Engineer: The target is a bacterial DUF6504 domain-containing protein: MAGDTREKFVSEPLHPVPGTADPAALSRGEPGLPGKFIWRGKEYVVKCVLESWKSSDLSCGELYLRRHWFRVETEDRLNITLYCLRQAGGSARSRKNRWWVYSFREES

The starting antibody Fv, with heavy (HC) and light (LC) chains each numbered sequentially, is: VH: QVQLVQSGAEVKKPGSSVKVSCKASGGTFSRFFISWVRQAPGQGLEWMGWINASSNRANYAQKFQGRVIITADESSNTAYMELNSLKSEDTAVYYCAKLLTEELGGFPLVQGGTLDIWGQGTMVTVSS VL: DIVLTQTPLSLPVSLGDQASISCRSSQSLLHPNGNNYLHWYLQKPGQSPKLLIYKASNRFSGVPDRFSGSGSGTDFTLKISRVEAEDLGVYFCSQSLDIYSATFGAGTKLELK

Predicted complex (target, then binder):
């Protein structure tokens, strides 16, 4: 049922598999959607993207907090919303992309 | 030039089932998302569900859950909608339609669930 | 379910008139990503619906620029700057804020006086 699949909101890290990120985004200096990632000890392979967007942190005064969001479906049919939290303007040594699971939809 | 061509009109008795086909040409079928929408005579549009052709994962409107089965066959570039336990109120034109997509990193990216290419429609009449 | 209310249900016009069609949603269609998930379709007699506007204001490829969409949140408008004969038919708004639960408005019939 369309109403049986429910969004579960979490705040958990995920780990991109190295070498699988979108090379076009990386060449623009942006976080690239990882083609594969590990979450809760399991590897997932991205199959398609249902939504993609960018957001800036609202008015909290943190100009360095930007999020690059993706809702994806994986080969084993996981529907998951993830984002990369990227600090703007840090030194190269201190700068890192951090990937998070925001939510997922449970199977019915 | 993507086109969706549907199977022909059907006349069915109450309690029976109907299976409507939707054959895609052009583009890459495994990258498509196919939605099914119906329109009863003189009425508006009613969304039934959609399928991701690459994963063969279907999603259904609550009203149709348990009665509708949506599938995709990559080998024939064809999506199917089967509606079971037909009633007279199921008399309608049934449309398949493709979700609008763009490219993101080699993956199809859905554009708001909008329906850019529609099949011609299949009239299904349910009468005793 | 998100209910879409279109007004008017029938809009008689003369060719060359400006036309305006309203769609009001029972809930905000503004997604956290900044997009409004409200779309417009035209269905001519005996034809399948055709996409005109997606995400409130984006004209679909091949749609004449006399069509424009506007609005945000719960109130949306489709405007036709100069109605032509080919524009006659039924206009539907549709929402897909949750792509697993799309709905349609009842339609607005654009017809000659």
């Amino acid at each position: 049922m369309a109403g049986d699949t429910r969004e579960k909101f979490v705040s958990e890290p995920l780990h991109p598999v190295p070498g699988t990120a979108d090379p076009a985004a990386l060449s623009r200096g942006e976080p690239g959607l990882p083609g594969k990632f590990i979450w809760r000890g399991k590897e997932y392979v991205v199959k398609c993207v249902l939504e993609s967007w960018k957001s800036s942190d609202l008015s909290c005064g943190e100009l360095y907090l930007r999020r690059h969001w993706f809702r994806v479906e994986t080969e084993d049919r996981l529907n998951i919303t993830l984002y990369c939290l990227r600090q703007a303007g840090g030194s190269a040594r201190s700068r890192k992309n951090r990937w998070w699971v925001y939510s997922f939809r449970e199977e019915s | 030039q993507v086109q969706l061509v549907q199977s022909g009109a059907e006349v069915k008795k109450p309690g029976s089932s109907v299976k409507v086909s939707c054959k895609a040409s052009g583009g890459t079928f495994s990258r498509f998302f196919i939605s099914w929408v119906r329109q009863a005579p003189g009425q508006g549009l009613e969304w039934m569900g959609w399928i991701n052709a690459s994963s063969n994962r279907a999603n259904y409107a609550q009203k149709f859950q348990g009665r509708v089965i949506i599938t995709a066959d990559e080998s024939s570039n064809t999506a199917y909608m089967e509606l079971n336990s037909l009633k007279s109120e199921d008399t309608a034109v049934y449309y398949c339609a493709k979700l609008l997509t763009e490219e993101l990193g080699g993956f199809p990216l859905v554009q708001g669930g909008t329906l850019d290419i529609w099949g011609q429609g299949t009239m299904v009449t349910v009468s005793s | 379910d998100i209910v879409l209310t279109q007004t008017p249900l029938s809009l008689p016009v003369s060719l060359g008139d400006q036309a305006s069609i309203s769609c009001r949603s029972s809930q905000s269609l503004l997604h956290p990503n900044g997009n409004n998930y409200l779309h417009w379709y035209l269905q001519k007699p005996g034809q399948s619906p055709k996409l005109l506007i997606y995400k409130a204001s984006n004209r679909f490829s091949g749609v004449p620029d006399r069509f424009s969409g506007s609005g945000s949140g719960t109130d949306f408008t489709l405007k036709i700057s100069r109605v032509e004969a080919e524009d006659l038919g039924v206009y539907f708004c549709s929402q897909s804020l949750d792509i697993y639960s799309a709905t349609f408005g009842a339609g607005t019939k654009l017809e000659l006086k």

Analyst: Every structure and binding outcome here is a computer prediction, not a measurement.

Engineer: The first mutant has phenylalanine in place of HC Leu109, which rests against target Val49 and Glu51. It also has histidine in place of LC Tyr100, which hydrogen-bonds to target Asn79 and leans on Arg105. How does that look for binding?

Analyst: Poor; predicted binding deteriorates. No reliable bound structure emerges, and with both swaps made together, neither can be singled out.

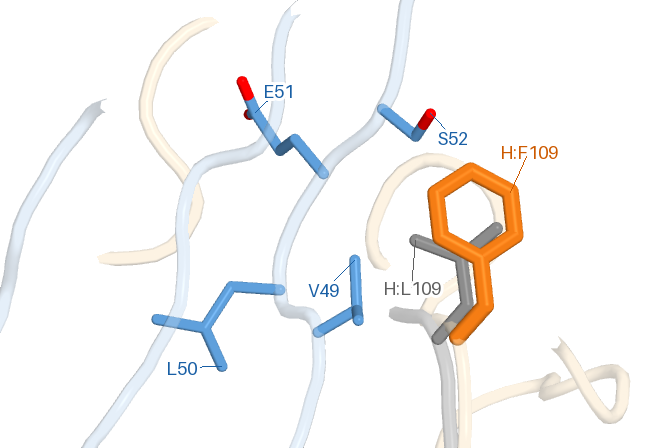
Phenylalanine in place of HC Leu109 near target Val49 and Glu51, with the old side chain gray, the new one orange and target residues blue. Only one of the repeated predictions is pictured each time, with dashes for its possible hydrogen bonds; the text counts only contacts that most of the models share.

Engineer: Explain what proline in place of HC Phe107 does. That CDR-H3 ring lies against target Leu33 and the stretch from Val46 to Val49.

Analyst: It impairs predicted binding and leaves the pose uncertain. Proline has little reach and restricts the backbone, so it may both give up packing and distort the loop.

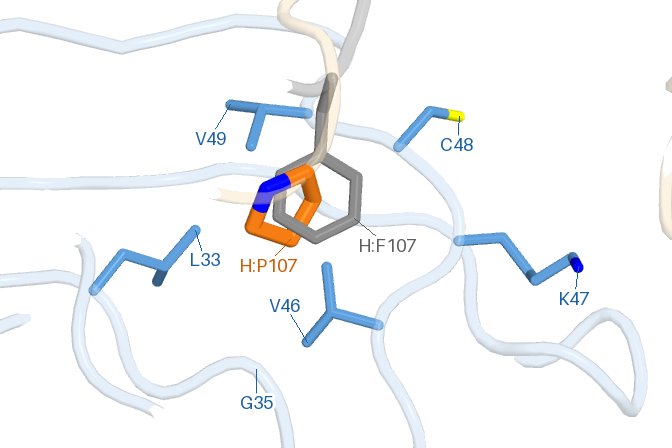
Proline in place of HC Phe107, with target Leu33 and Val46 through Val49.

Engineer: Is the antibody predicted to bind better or worse with phenylalanine in place of HC Ser55 and glycine in place of HC Leu109? The serine only grazes target Glu73 and Arg77, while the leucine covers Val49 and Glu51.

Analyst: Worse, by prediction, with no dependable pose. Glycine removes a packing side chain and phenylalanine adds bulk to CDR-H2; either could be responsible.

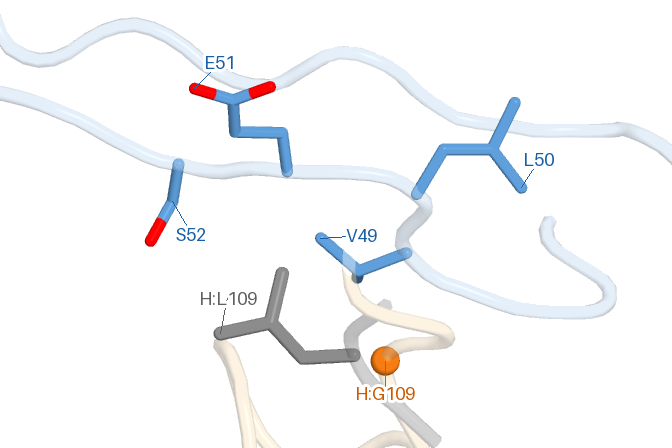
Glycine in place of HC Leu109, with target Val49 and Glu51.

Engineer: Take histidine in place of HC Gly105, which just brushes target Asp22, plus valine in place of HC Leu109, beside target Val49 and Glu51. Does that hurt binding?

Analyst: Yes, it is predicted to. The bound arrangement is unresolved, so I can't separate added bulk at the glycine from valine's shorter reach.

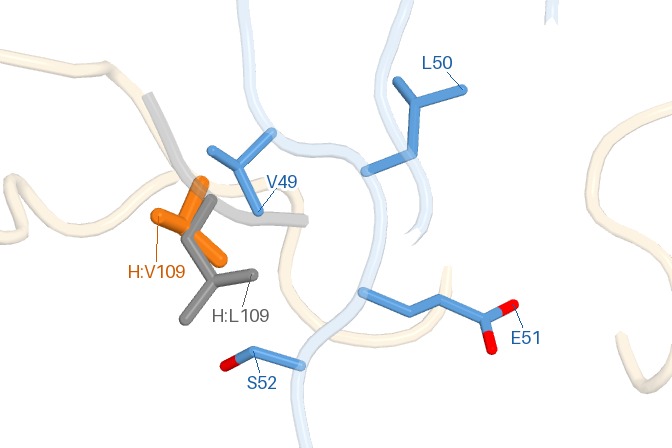
Valine in place of HC Leu109, beside target Val49 and Glu51.

Engineer: How does phenylalanine in place of LC Tyr100, on its own, alter recognition? That is the tyrosine touching target Asn79 and Arg105.

Analyst: Predicted recognition worsens, and the complex can't be modelled with confidence. Only the hydroxyl is removed, which suggests that its hydrogen bond to Asn79 matters.

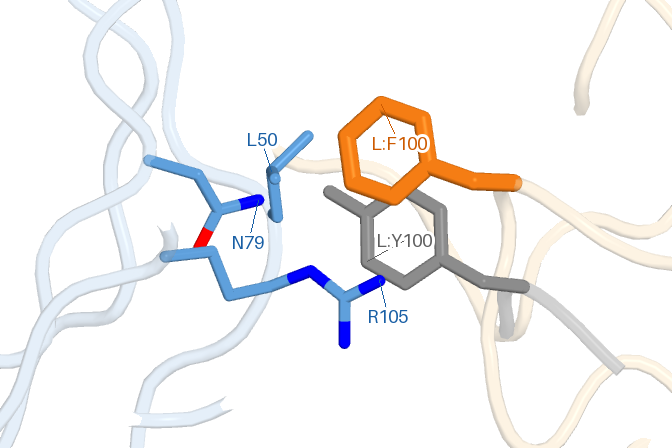
Phenylalanine in place of LC Tyr100, with target Leu50, Asn79 and Arg105.

Engineer: LC Asn33, in CDR-L1, sits against target Trp53. Would tryptophan in its place be expected to raise or lower binding?

Analyst: Lower it, most likely. Aromatic rings can stack, but no convincing pose supports that here. The large indole may simply not fit.

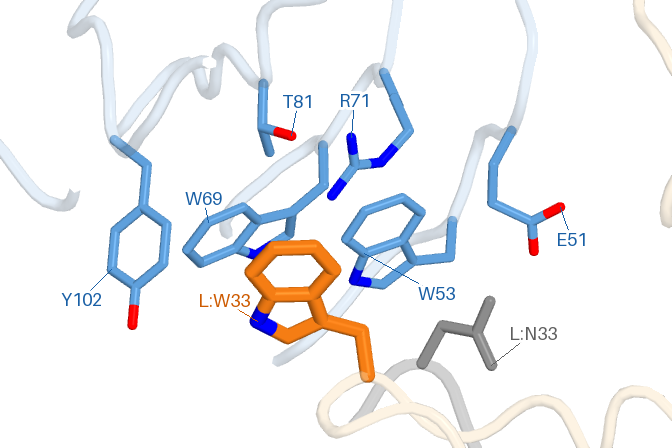
Tryptophan in place of LC Asn33, with target residues including Glu51, Trp53 and Arg71.

Engineer: The starting design is still the current lead. How does leucine in place of HC Ser55 look, where the serine hardly reaches target Glu73 and Arg77?

Analyst: Promising: predicted binding improves, and this mutant becomes the current lead. Leucine nestles against target Lys47, Glu73 and Glu75, and its backbone hydrogen-bonds to Arg77. Those charged side chains have nonpolar stems, which leucine probably covers better than serine can.

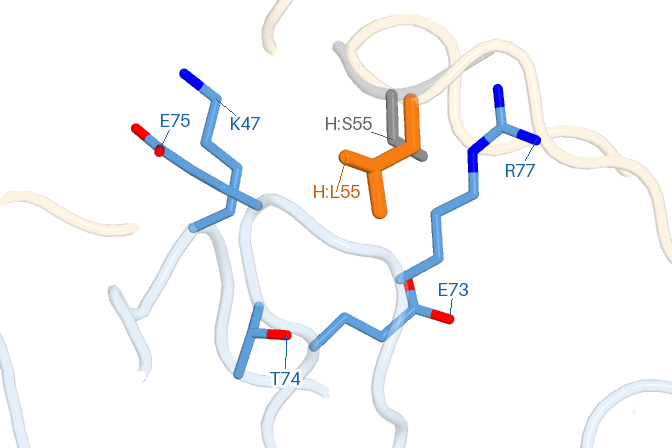
Leucine in place of HC Ser55, with target Lys47, Glu73, Glu75 and Arg77.

Engineer: Explain what valine in place of LC Ile99 does. The CDR-L3 isoleucine contacts target Leu50.

Analyst: It impairs predicted binding, so the current lead stays. Without a trustworthy pose I can only infer that being one carbon shorter loosens the hydrophobic fit against Leu50.

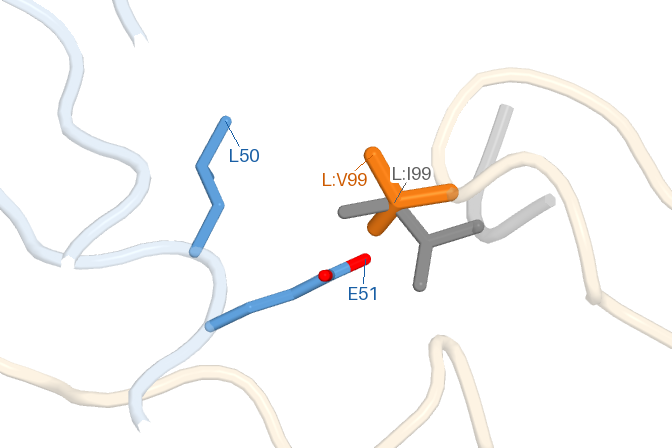
Valine in place of LC Ile99, with target Leu50 and Glu51.

Engineer: Would predicted binding be better or worse with leucine in place of HC Phe107, the ring spanning target Leu33 and Val46 through Val49?

Analyst: Better, by prediction, and the swap joins HC Leu55 in the current lead. Leucine keeps target Val46, Lys47 and Val49 but lets go of Leu33 and Cys48, so the contacts alone don't explain the gain. It may fit more comfortably than the ring, without restricting the backbone as proline does.

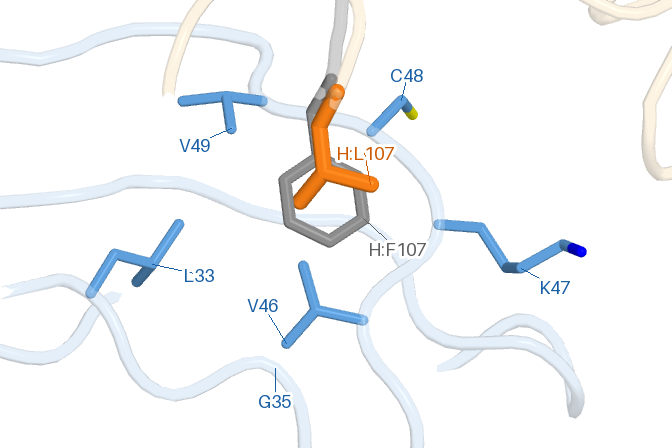
Leucine in place of HC Phe107, with target Leu33 and Val46 through Val49.

Engineer: Does threonine in place of HC Gly105 hurt binding? The glycine makes only glancing contact with target Asp22.

Analyst: Yes, predicted binding suffers. Threonine settles against target Asp22 and Leu33, but LC Tyr100 loses its packing against target Arg105. The loop may need glycine's flexibility, or the new side chain may shift how the antibody sits.

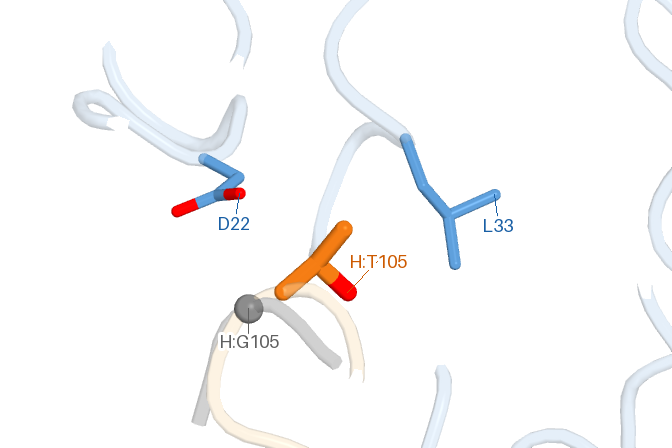
Threonine in place of HC Gly105, with target Asp22 and Leu33.

Engineer: In the current lead, HC Leu55 lies against target Glu73 and Glu75, with its backbone bonded to Arg77. How does phenylalanine in its place alter recognition?

Analyst: Predicted recognition worsens sharply. The ring keeps Glu75 and the backbone bond and touches target Lys47 and Thr74, but leaves Glu73. Since leucine also beats serine, the site seems to suit a medium-sized, flexible side chain.

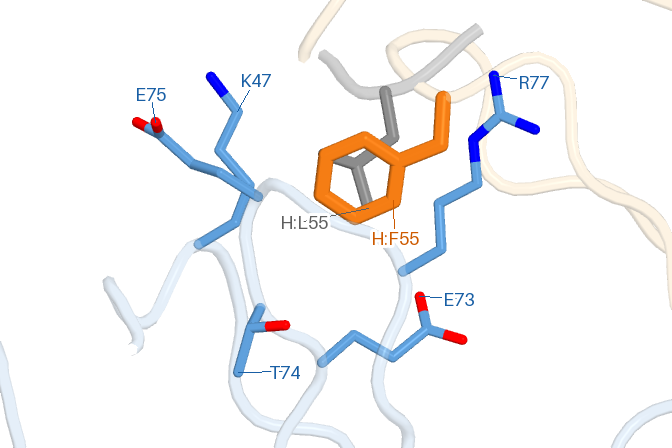
Phenylalanine in place of HC Leu55, with target Lys47, Glu73, Thr74, Glu75 and Arg77.

Engineer: LC Tyr100 now hydrogen-bonds to target Glu73 as well as Asn79, and still rests on Arg105. Would serine in its place be expected to raise or lower binding?

Analyst: Lower it, most likely. Serine makes no lasting contact with the target. Taken with the phenylalanine swap, this suggests that the position needs both a hydroxyl and a ring to carry it far enough.

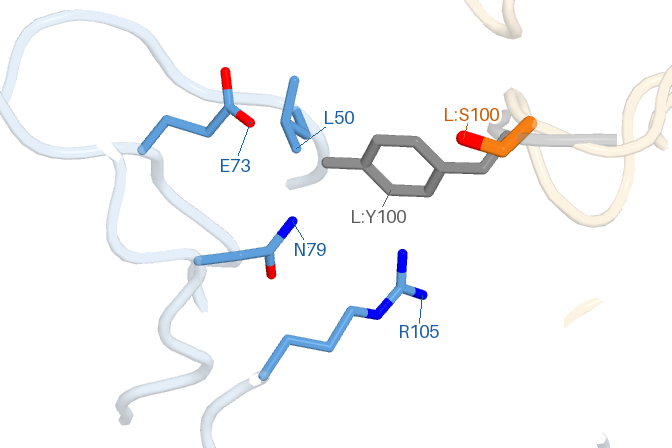
Serine in place of LC Tyr100, with target Glu73, Asn79 and Arg105.

Engineer: How does phenylalanine in place of HC Pro108 look? The proline sits against target Cys48 and forms a backbone-to-backbone hydrogen bond with Val49.

Analyst: Very poor; predicted binding deteriorates greatly, and no credible pose remains. Proline probably holds CDR-H3 in shape for pairing with the target strand, a job a bulky aromatic may be unable to do.

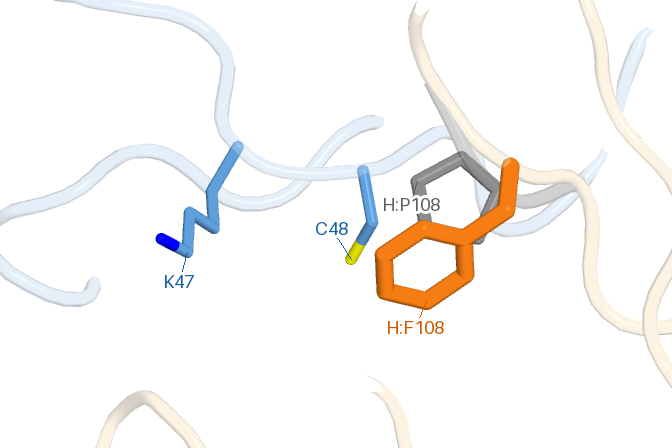
Phenylalanine in place of HC Pro108, with target Lys47 and Cys48.

Engineer: Explain what tyrosine in place of HC Leu109 does, together with serine in place of LC Asp98. The leucine touches target Val49 and Glu51; the aspartate has no stable target contact.

Analyst: The pair enhances predicted binding, and both enter the current lead. Tyrosine keeps Val49 and Glu51 and extends to target Ser52, while LC Ser98 stays clear of the target. Elsewhere, LC Pro32 meets target Trp53, and HC Leu107 loses Val49. Wider coverage of the strand could explain the gain, but this mutant can't apportion the credit.

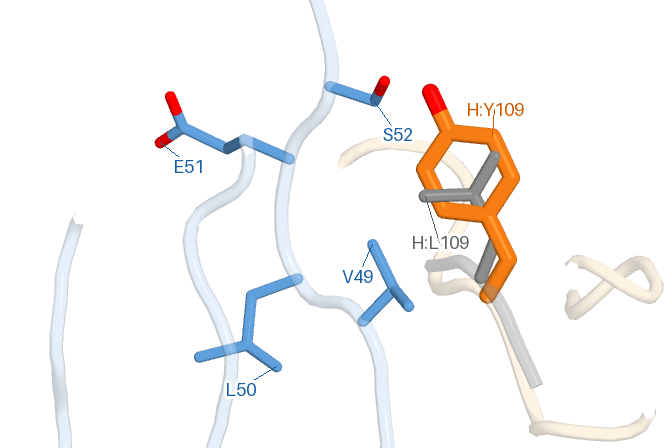
Tyrosine in place of HC Leu109, with target Val49, Glu51 and Ser52.

Engineer: Would predicted binding be better or worse with leucine in place of HC Tyr109, keeping LC Ser98? The tyrosine spans target Val49, Glu51 and Ser52.

Analyst: Worse, the prediction says. Contact with Ser52 goes, as does that between LC Pro32 and target Trp53. HC Phe33, Arg57 and Leu107 regain target Leu50, the Arg77 backbone and Val49 respectively, evidently without compensating. So tyrosine itself contributes, perhaps through its reach and polar tip beside the polar Glu51 and Ser52. The serine's own contribution remains unknown.

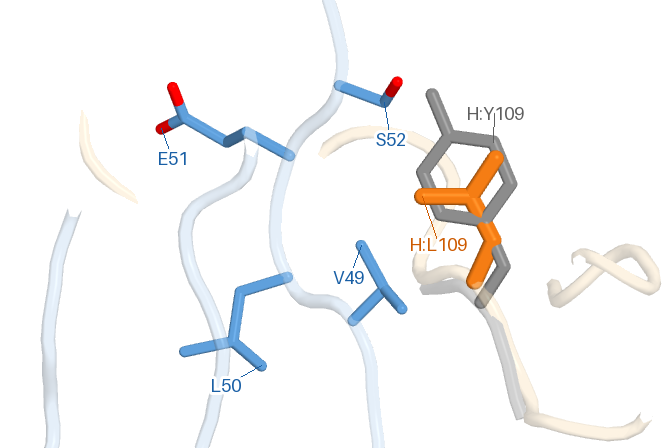
Leucine in place of HC Tyr109, with target Val49, Glu51 and Ser52.

Engineer: Which design is best overall?

Analyst: The one carrying HC Leu55, HC Leu107, HC Tyr109 and LC Ser98. It has a confidently modelled interface and is predicted to bind far better than the starting design: VH: QVQLVQSGAEVKKPGSSVKVSCKASGGTFSRFFISWVRQAPGQGLEWMGWINASLNRANYAQKFQGRVIITADESSNTAYMELNSLKSEDTAVYYCAKLLTEELGGLPYVQGGTLDIWGQGTMVTVSS VL: DIVLTQTPLSLPVSLGDQASISCRSSQSLLHPNGNNYLHWYLQKPGQSPKLLIYKASNRFSGVPDRFSGSGSGTDFTLKISRVEAEDLGVYFCSQSLSIYSATFGAGTKLELK

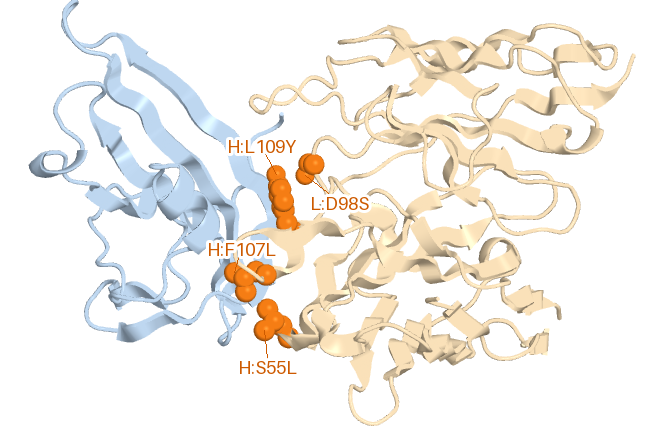
The whole final complex, with the target pale blue, the antibody pale orange and side chains that differ from the start as orange spheres.

Engineer: What does this target want from a binder?

Analyst: The predictions favor a CDR-H3 laid along the target strand from Lys47 to Ser52, with HC Pro108 and Val110 bonding backbone to backbone with target Val49. Around that pairing, they favor flexible glycine at HC 105, leucine at HC 107 and long, polar-tipped tyrosine at HC 109.

In CDR-H2, they favor leucine at HC 55 against the stems of target Glu73 and Glu75. HC Asn52 hydrogen-bonds to Glu73 and HC Arg57 forms a salt bridge with it, though neither is tested by a swap. On the light chain, they favor compact LC Asn33 beside target Trp53, hydrophobic LC Ile99 against Leu50, and LC Tyr100 reaching Asn79 and Arg105.

They argue against large aromatics at HC 55, HC 108 and LC 33, proline at HC 107, shortening LC Ile99, and removing either the ring or the hydroxyl of LC Tyr100.